# Designing a minibinder against Protein Smg homolog

The target is Protein Smg homolog, or possibly one domain of it, and the binder is a helical miniprotein of 93 residues.

Target sequence: MFDILVYLFENYYTPQACPAADVLAKRLAAAGFEHEDIDDALGWLYGLAETTERCVDLAQAPSSGIRIYTDSEYQQLGTESIGFIAFLESAGVLPAPLREIVIDRALAAPETPVSLAKTKIIALMVLWSQEAEIDNLVLEELLDDDGARRLH

Starting binder: SEEERERAERERSIRAMATLTVLVLRRYLERRGLEEELEGFSNRDIREILLELFEETAERGLYDEVSRLYAENPDPGPKMEVYLAFIKRVRAN

Folding the sequences together gives this model.
């Protein structure tokens, strides 16, 4: 799954640049990814779109302050991933609506607890998918090197 | 092999971290009114410098430990000051 997510980030400028799911699945198979991994990645991305819609609604509600994690969230995310999410919040890169999307998508990952390495990839995918207003210009510059170039 | 899979995962994590660190560093300087500290650096230049740093750290077997330090201390300031100093030193040399 995560190798596919990084492939999408590195090969497509925005989520809107991705082809429809059936065409995308064929391209991923032609790139050599396994069918089960493709299904997992597409299912995860579909859930990202659904979570985004729900969290946009939550963003209209007043913030309650510091995020309190449940025992289940601690078990599924682990203290390293929770600490990293808090780091991104403290840096101002991850506003509360995007934080909740990152948490939800990390909880949807098949691994328990989610490794810190995978949590970093999830956070990047959420920022890429949401074009976070604060960091959109920076992210676009890193991705939009004449649309044809890729990072080495 | 399992060793090859672990190396590939670390390399993907390093690439993600390099991009995230550019975002964090730019935001950190913006919030402090210090955007001039990186005048003349493109975000792509900064990412390349950080990518090489993180790759060398991984070759020394230290990347996982350094990566955990982000999670243990969510204060971005000390880490960003170290990276800023390193980036500026690379240009000066």
């Amino acid at each position: 799954m995560f190798d596919i997510l990084v492939y999408l980030f590195e090969n497509y400028y925005t989520p809107q640049a991705c082809p429809a799911a059936d065409v995308l699945a064929k391209r991923l198979a032609a790139a050599g990814f396994e069918h089960e991994d493709i299904d997992d990645a597409l299912g995860w991305l579909y859930g990202l779109a659904e979570t985004t819609e729900r969290c946009v609604d939550l963003a209209q509600a007043p913030s309650s302050g510091i995020r309190i994690y449940t025992d289940s969230e601690y078990q599924q995310l682990g203290t390293e991933s929770i600490g990293f999410i808090a780091f991104l919040e403290s840096a101002g890169v991850l506003p509360a609506p995007l934080r909740e999307i990152v948490i939800d998508r990390a909880l949807a990952a098949p691994e328990t607890p989610v490794s810190l390495a995978k949590t970093k990839i999830i956070a990047l995918m959420v920022l890429w998918s949401q074009e976070a207003e604060i960091d959109n210009l920076v992210l676009e510059e890193l991705l939009d090197d004449d649309g044809a170039r890729r990072l080495h | 092999s399992e060793e090859e899979r672990e190396r590939a995962e670390r390399e993907r994590s390093i690439r993600a971290m390099a991009t995230l660190t550019v975002l964090v560093l730019r935001r950190y300087l913006e919030r402090r009114g210090l955007e001039e500290e990186l005048e003349g650096f493109s975000n792509r230049d900064i990412r390349e410098i950080l990518l090489e740093l993180f790759e060398e750290t991984a070759e020394r077997g230290l990347y996982d430990e350094v990566s955990r330090l982000y999670a243990e201390n969510p204060d971005p300031g000390p880490k960003m000051e170290v990276y800023l100093a390193f980036i500026k030193r690379v240009r000066a040399n």

The site is mostly helical. Target residues F84, F87, I121 and L124 form a hydrophobic surface around K120, while the target's first helix contributes V6, F9 and the acidic D3 and E10. The binder meets this surface mainly with helices 1 and 4.

Every structure and change in binding described here comes from computation, with nothing measured. Each mutant carries edits to the baseline, the best binder so far, and is compared with it.

1. Q: How does predicted affinity change with R12Q, L23F and Y70E? A: It falls. In helix 1, Q12 keeps arginine's contacts with target D3 and V6, while F23 trades target D135 and L139 for V93 and I134. In helix 4, Y70 lies against target F84 and F87, but glutamate only grazes F87. Binder R31 also loses its hydrogen bonds to the target backbone. Replacing a ring with a charge beside two phenylalanines is a plausible cost, though no edit is isolated.

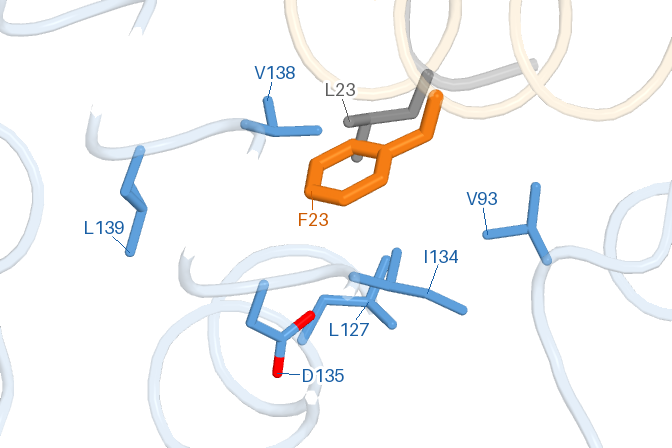
L23F near target V93, I134, D135, V138 and L139, with the old side chain gray, the new one orange and target residues blue. The close-ups each come from a single predicted structure, whose polar contacts are dashed; the description keeps to bonds found in a majority of the models.

2. Q: Does M17L improve predicted binding? A: No, it makes it much worse. M17 in helix 1 rests against target F84 and K120, and with leucine there the binder cannot be placed reliably. Leucine is also hydrophobic, but branched and less flexible, which may matter in this particular sequence.

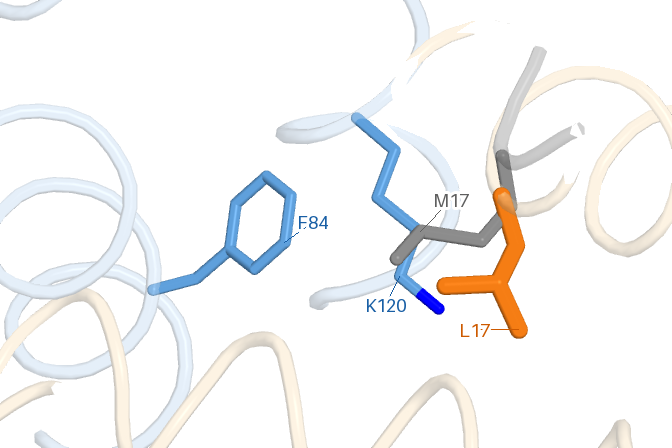
M17L overlaid on the baseline pose, beside target F84 and K120.

3. Q: Is the A16F, P74L mutant predicted to bind worse than the baseline? A: Yes, far worse. In the baseline, helix 1's A16 meets target I121, and the loop residue P74 meets target A86 and F87. The mutant has no dependable binding position. Phenylalanine may be too bulky, or losing proline may loosen the loop.

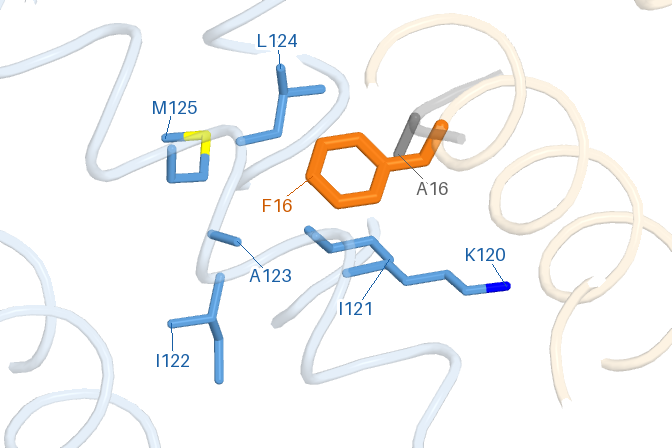
A16F overlaid on the baseline pose, near target K120, I121 and L124.

4. Q: What does T57L do to predicted affinity? A: It rises, and this mutant becomes the baseline. Position 57 in helix 3 makes no lasting target contact before or after. Elsewhere, binder A16 gains contact with target K120, and binder E9 comes near the like-charged target E111. These contacts offer no clear explanation. Leucine favors helices more than threonine does, so it may steady the binder's fold.

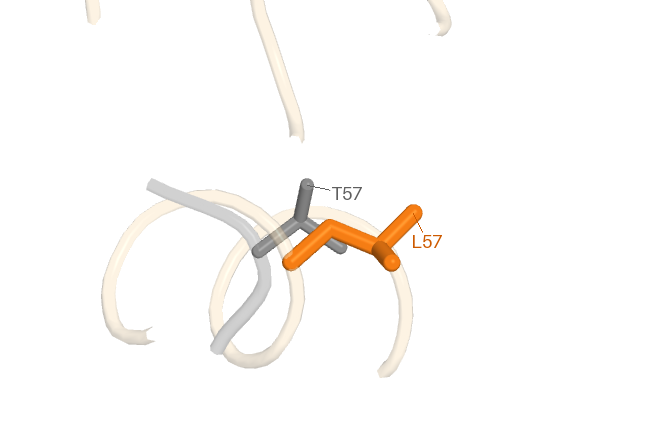
T57L, with no target residue close enough to draw.

5. Q: Is A16E expected to improve binding? A: No, predicted binding is much worse. A16 nestles against target K120 and I121. Glutamate forms a salt bridge with K120, but the binder sits differently, with the new acid close to target E141 and hydrogen-bonded to it through the backbone. The original snug position probably cannot accommodate a larger, charged side chain.

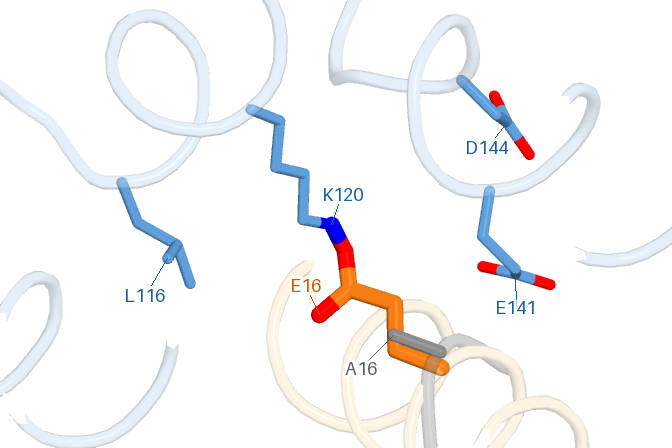
A16E near target K120 and E141, with the old binder overlaid on the new pose.

6. Q: Does the L20V mutant bind worse than the baseline in the model? A: Yes, by a wide margin. L20 reaches from helix 1 to target F84, K120 and L124, at the center of the site. With valine, no convincing complex emerges. Its shorter side chain probably fails to span that surface, and it is less suited to a helix.

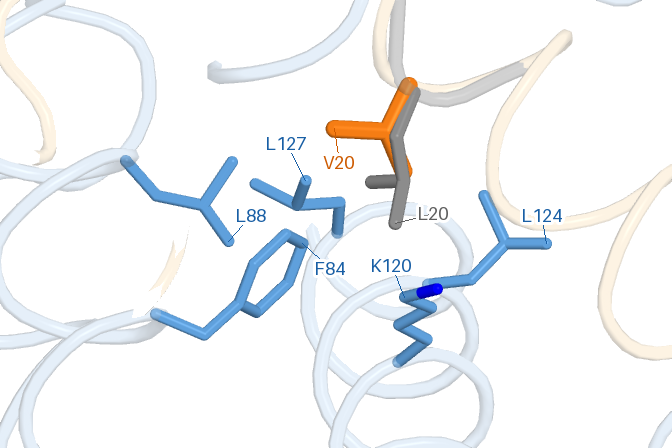
L20V overlaid on the baseline pose, among target F84, K120 and L124.

7. Q: How does predicted affinity respond to R12L with M17L? A: It rises, and both edits join the baseline. L12 keeps arginine's contacts with target D3 and V6 and adds I121, plausibly a better hydrophobic match. L17 meets target F84 and K120 as methionine does, while binder P74 loses target F87. M17L alone fares badly in mutant 2, so its effect appears to depend on context, which now includes both R12L and T57L.

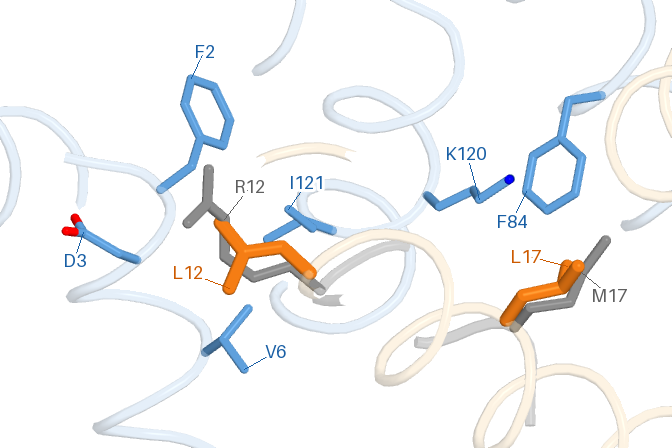
R12L and M17L with target D3, V6, F84, K120 and I121.

8. Q: Do P74T, D75F and P76F improve modelled binding? A: No, they make it far worse. In the loop, position 74 loses its backbone hydrogen bond to target S90, and position 75 its faint contact with target F87 and S90. In helix 5, F76 still meets target F87 and A91, but binder K79 loses F87. The prolines may hold this turn in a shape that suits the target.

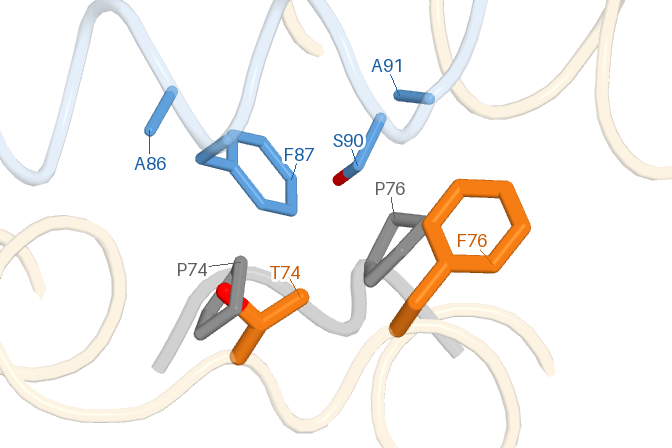
P76F and P74T beside target A86, F87, S90 and A91.

9. Q: Is the A16D, E55L, P76R mutant a weaker predicted binder than the baseline? A: Yes, much weaker, and its placement is uncertain. Charges replace A16, which touches target K120 and I121, and P76, which touches target F87 and A91. E55 in helix 3 has no stable target contact. The aspartate is suspect given A16E, although the other edits could contribute.

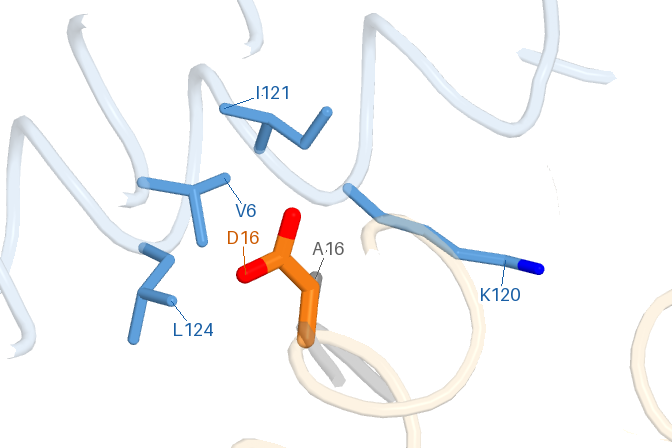
A16D overlaid on the baseline pose, near target V6, K120, I121 and L124.

10. Q: What happens to predicted affinity with V22E and P74M? A: It falls sharply. In the baseline, V22 in helix 1 just brushes target V138, and P74 makes a backbone hydrogen bond to target S90. The mutant yields no trustworthy structure of the complex, leaving the cause open. A charge near hydrophobic surface and a looser loop are both candidates.

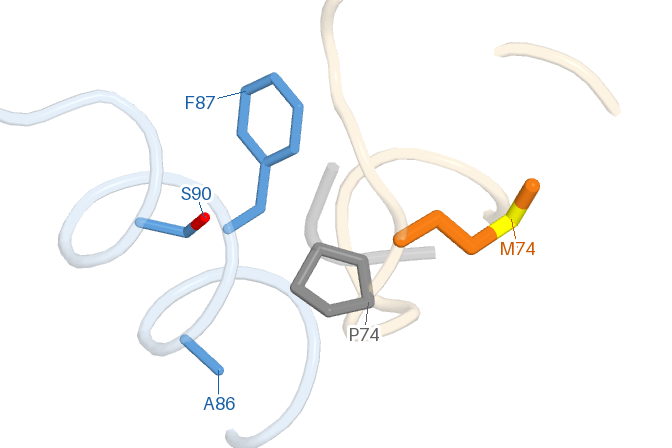
P74M overlaid on the baseline pose, beside target A86, F87 and S90.

11. Q: Do T19A, N43S and E48S improve predicted binding? A: Yes, and all three carry forward. In helix 1, A19 keeps threonine's contacts with target F9 and L124, and binder R15 gains target V6. In helix 3, S43 gives up target V138, E141 and L142, while position 48 stays off the interface. Binder L23, R44 and R47 also lose contacts with the target's C-terminal region. Alanine may let helix 1 settle better, but no edit can be credited alone.

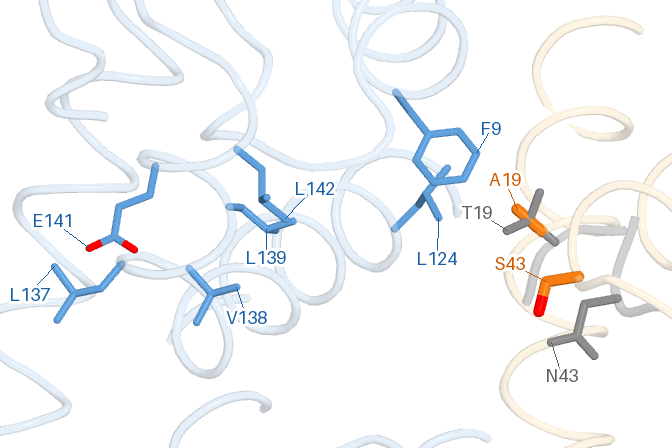
N43S and T19A with target F9, L124, V138, E141 and L142.

12. Q: Is the L23M, S67D mutant expected to bind worse than the baseline? A: Yes, far worse, with no reliable docking. L23 in helix 1 only skims target V93 and L127, while S67 in helix 4 hydrogen-bonds to target K120. Aspartate could in principle pair with that lysine, but may fit poorly where a small neutral hydroxyl sits. Methionine's share is unknown.

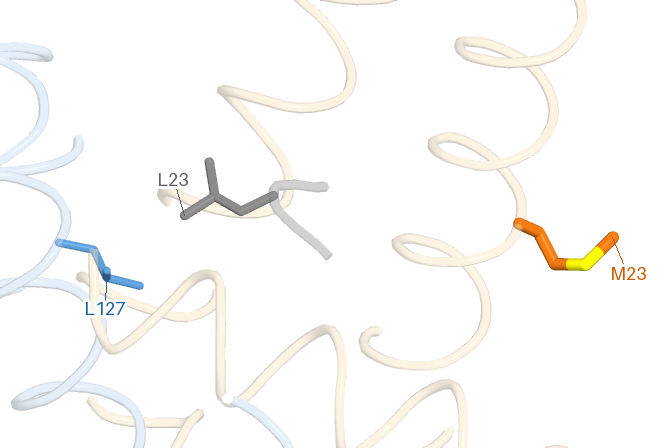
L23M overlaid on the baseline pose, beside target L127.

13. Q: How do L12Y and R47Y change predicted affinity? A: It drops steeply. Y12 keeps target V6 but loses D3 and I121. In helix 3, position 47 exchanges its salt bridge with target E10 for contact with target L142. Binder P74 also loses its bond to target S90. A new salt bridge from binder R68 to target E80 apparently cannot make up for these losses.

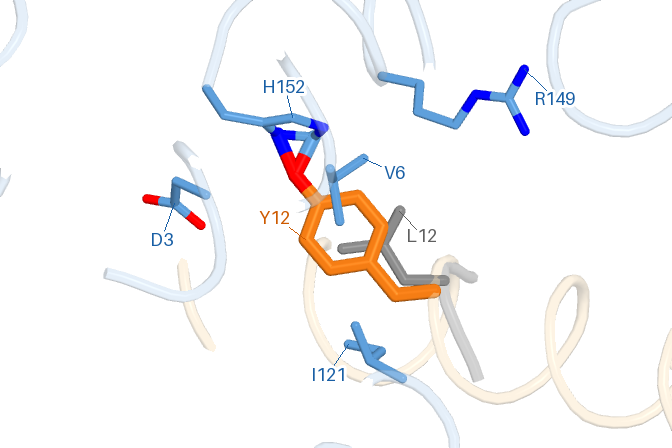
L12Y near target D3, V6 and I121, with the old binder overlaid on the new pose.

14. Q: Do L12I and R15I improve computed binding? A: No, they weaken it greatly. I12 keeps leucine's partners and adds target F2. One turn along helix 1, I15 still touches target V6 but cannot form arginine's salt bridge with target E10, and binder R47 loses its bridge too. Leaving that acid unpaired probably outweighs the extra hydrophobic contact.

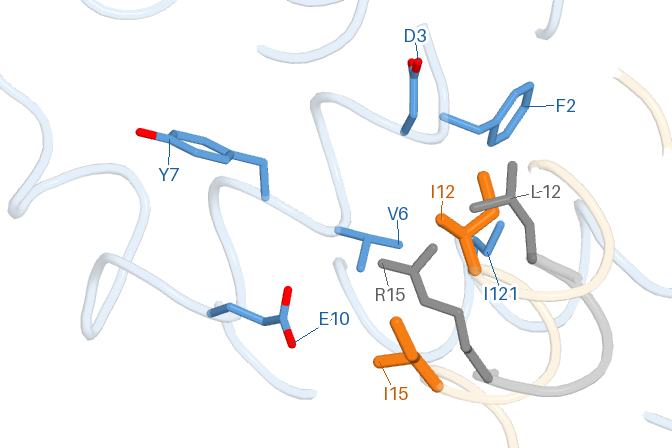
L12I and R15I with target F2, D3, V6, E10 and I121.

15. Q: Is predicted binding worse for the R47I, S67A, Y70W mutant than for the baseline? A: Yes, much worse. I47 leaves target E10 for L142, and A67 lacks the hydroxyl that bonds to target K120. W70 retains target F84 and F87, but helix 1 loses contacts with target D3, A117 and I121. The missing polar links are likely costs, though the larger ring may also interfere.

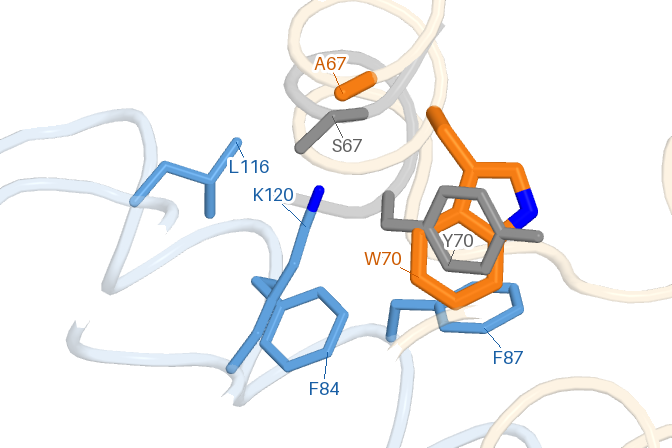
Y70W and S67A near target F84, F87, L116 and K120, with the old binder overlaid on the new pose.

16. Q: What is the effect of R47Y and E72R on predicted affinity? A: It falls a long way. Y47 again meets target L142 in place of the E10 salt bridge, and R72 in helix 4 hardly reaches target E80. Binder R15 gains a bridge to target D146 but loses V6, and binder A19 loses target F9. This suggests a costly drift away from the target's first helix.

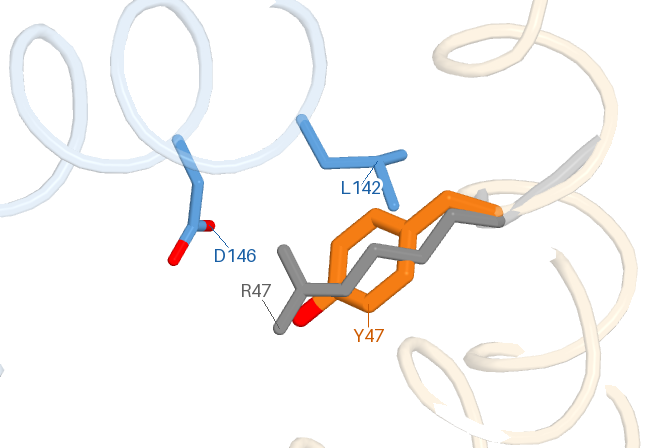
R47Y near target L142 and D146, with the old binder overlaid on the new pose.

17. Q: Are S13D, L23P and K79E predicted to improve binding? A: No, the prediction is far worse, and the binder finds no well-defined position. In the baseline, S13 touches target A117 and hydrogen-bonds to K120, L23 lightly contacts target V93 and L127, and K79 rests on target F87. Proline probably disrupts helix 1, though either new acid could also hurt.

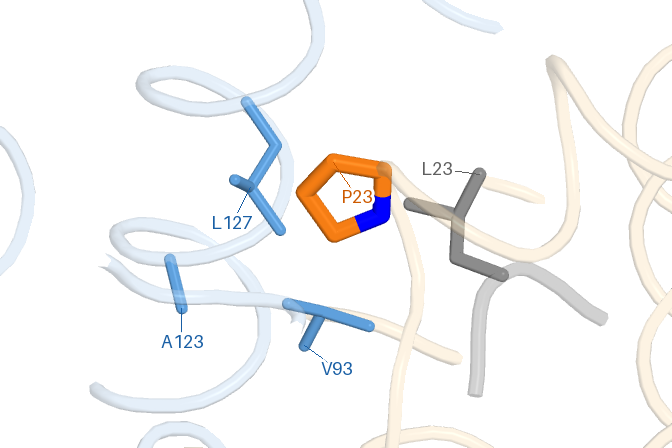
L23P overlaid on the baseline pose, near target V93, A123 and L127.

18. Q: How does predicted affinity shift with A19V and R44Y? A: It falls heavily. V19 keeps target L124 but loses F9, while position 44 in helix 3, previously free, meets target D145. Binder R15 loses target V6, binder R47 its bridge to target E10, and binder E9 its bond to target S115. Valine branches near the backbone like the original threonine and may seat less well than alanine, but tyrosine could also be responsible.

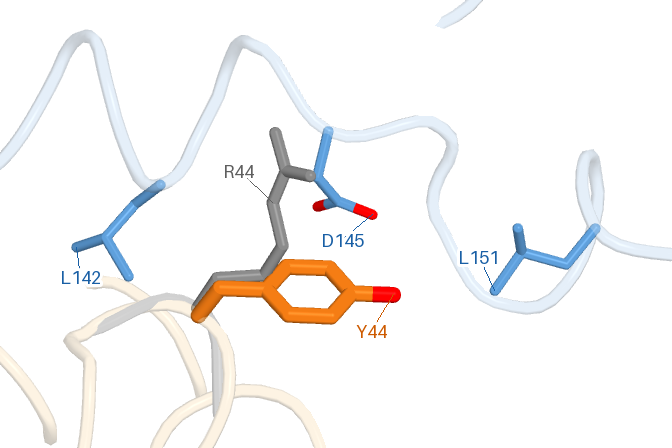
R44Y near target L142, D145 and L151, with the old binder overlaid on the new pose.

The best design overall is mutant 11, which carries R12L, M17L, T19A, N43S, E48S and T57L. It is predicted to bind far better than the starting binder, and its interface is modelled with confidence.

Final binder: SEEERERAERELSIRALAALTVLVLRRYLERRGLEEELEGFSSRDIRSILLELFEELAERGLYDEVSRLYAENPDPGPKMEVYLAFIKRVRAN

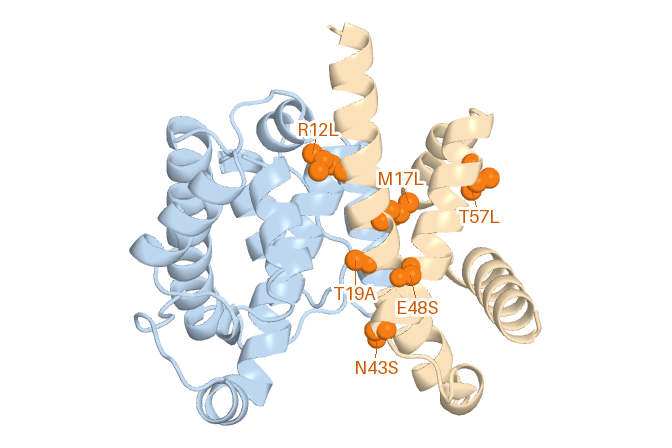
The whole final complex, with the target pale blue, the binder pale orange and side chains that differ from the start as orange spheres.

So what does this target want? The predictions favor a central helix with a closely fitted hydrophobic face. Binder L12 covers target V6 and I121, while binder L17 and L20 meet target F84 and K120. Between them sit small residues, A16 against target I121 and A19 against target F9 and L124. Single edits give the clearest support for alanine at 16, leucine at 20 and, away from the interface, leucine at 57.

Around that face, the predictions favor specific polar partners: binder R15 and R47 for target E10, and the hydroxyls of binder S13, Y63 and S67 for target K120. Binder V24, Y70, P76 and K79 cover target F87, while binder R27, R31 and P74 hydrogen-bond to the target's S90 to G92 stretch. These preferences are less certain, resting on modelled contacts and combined edits.

The predictions argue against charge or bulk at binder position 16 and against shortening L20. Mutants that remove the prolines at 74 and 76, or the arginines paired with target E10, also fare poorly. Contacts with the target's C-terminal region appear dispensable, and a poor trade for those with its first helix.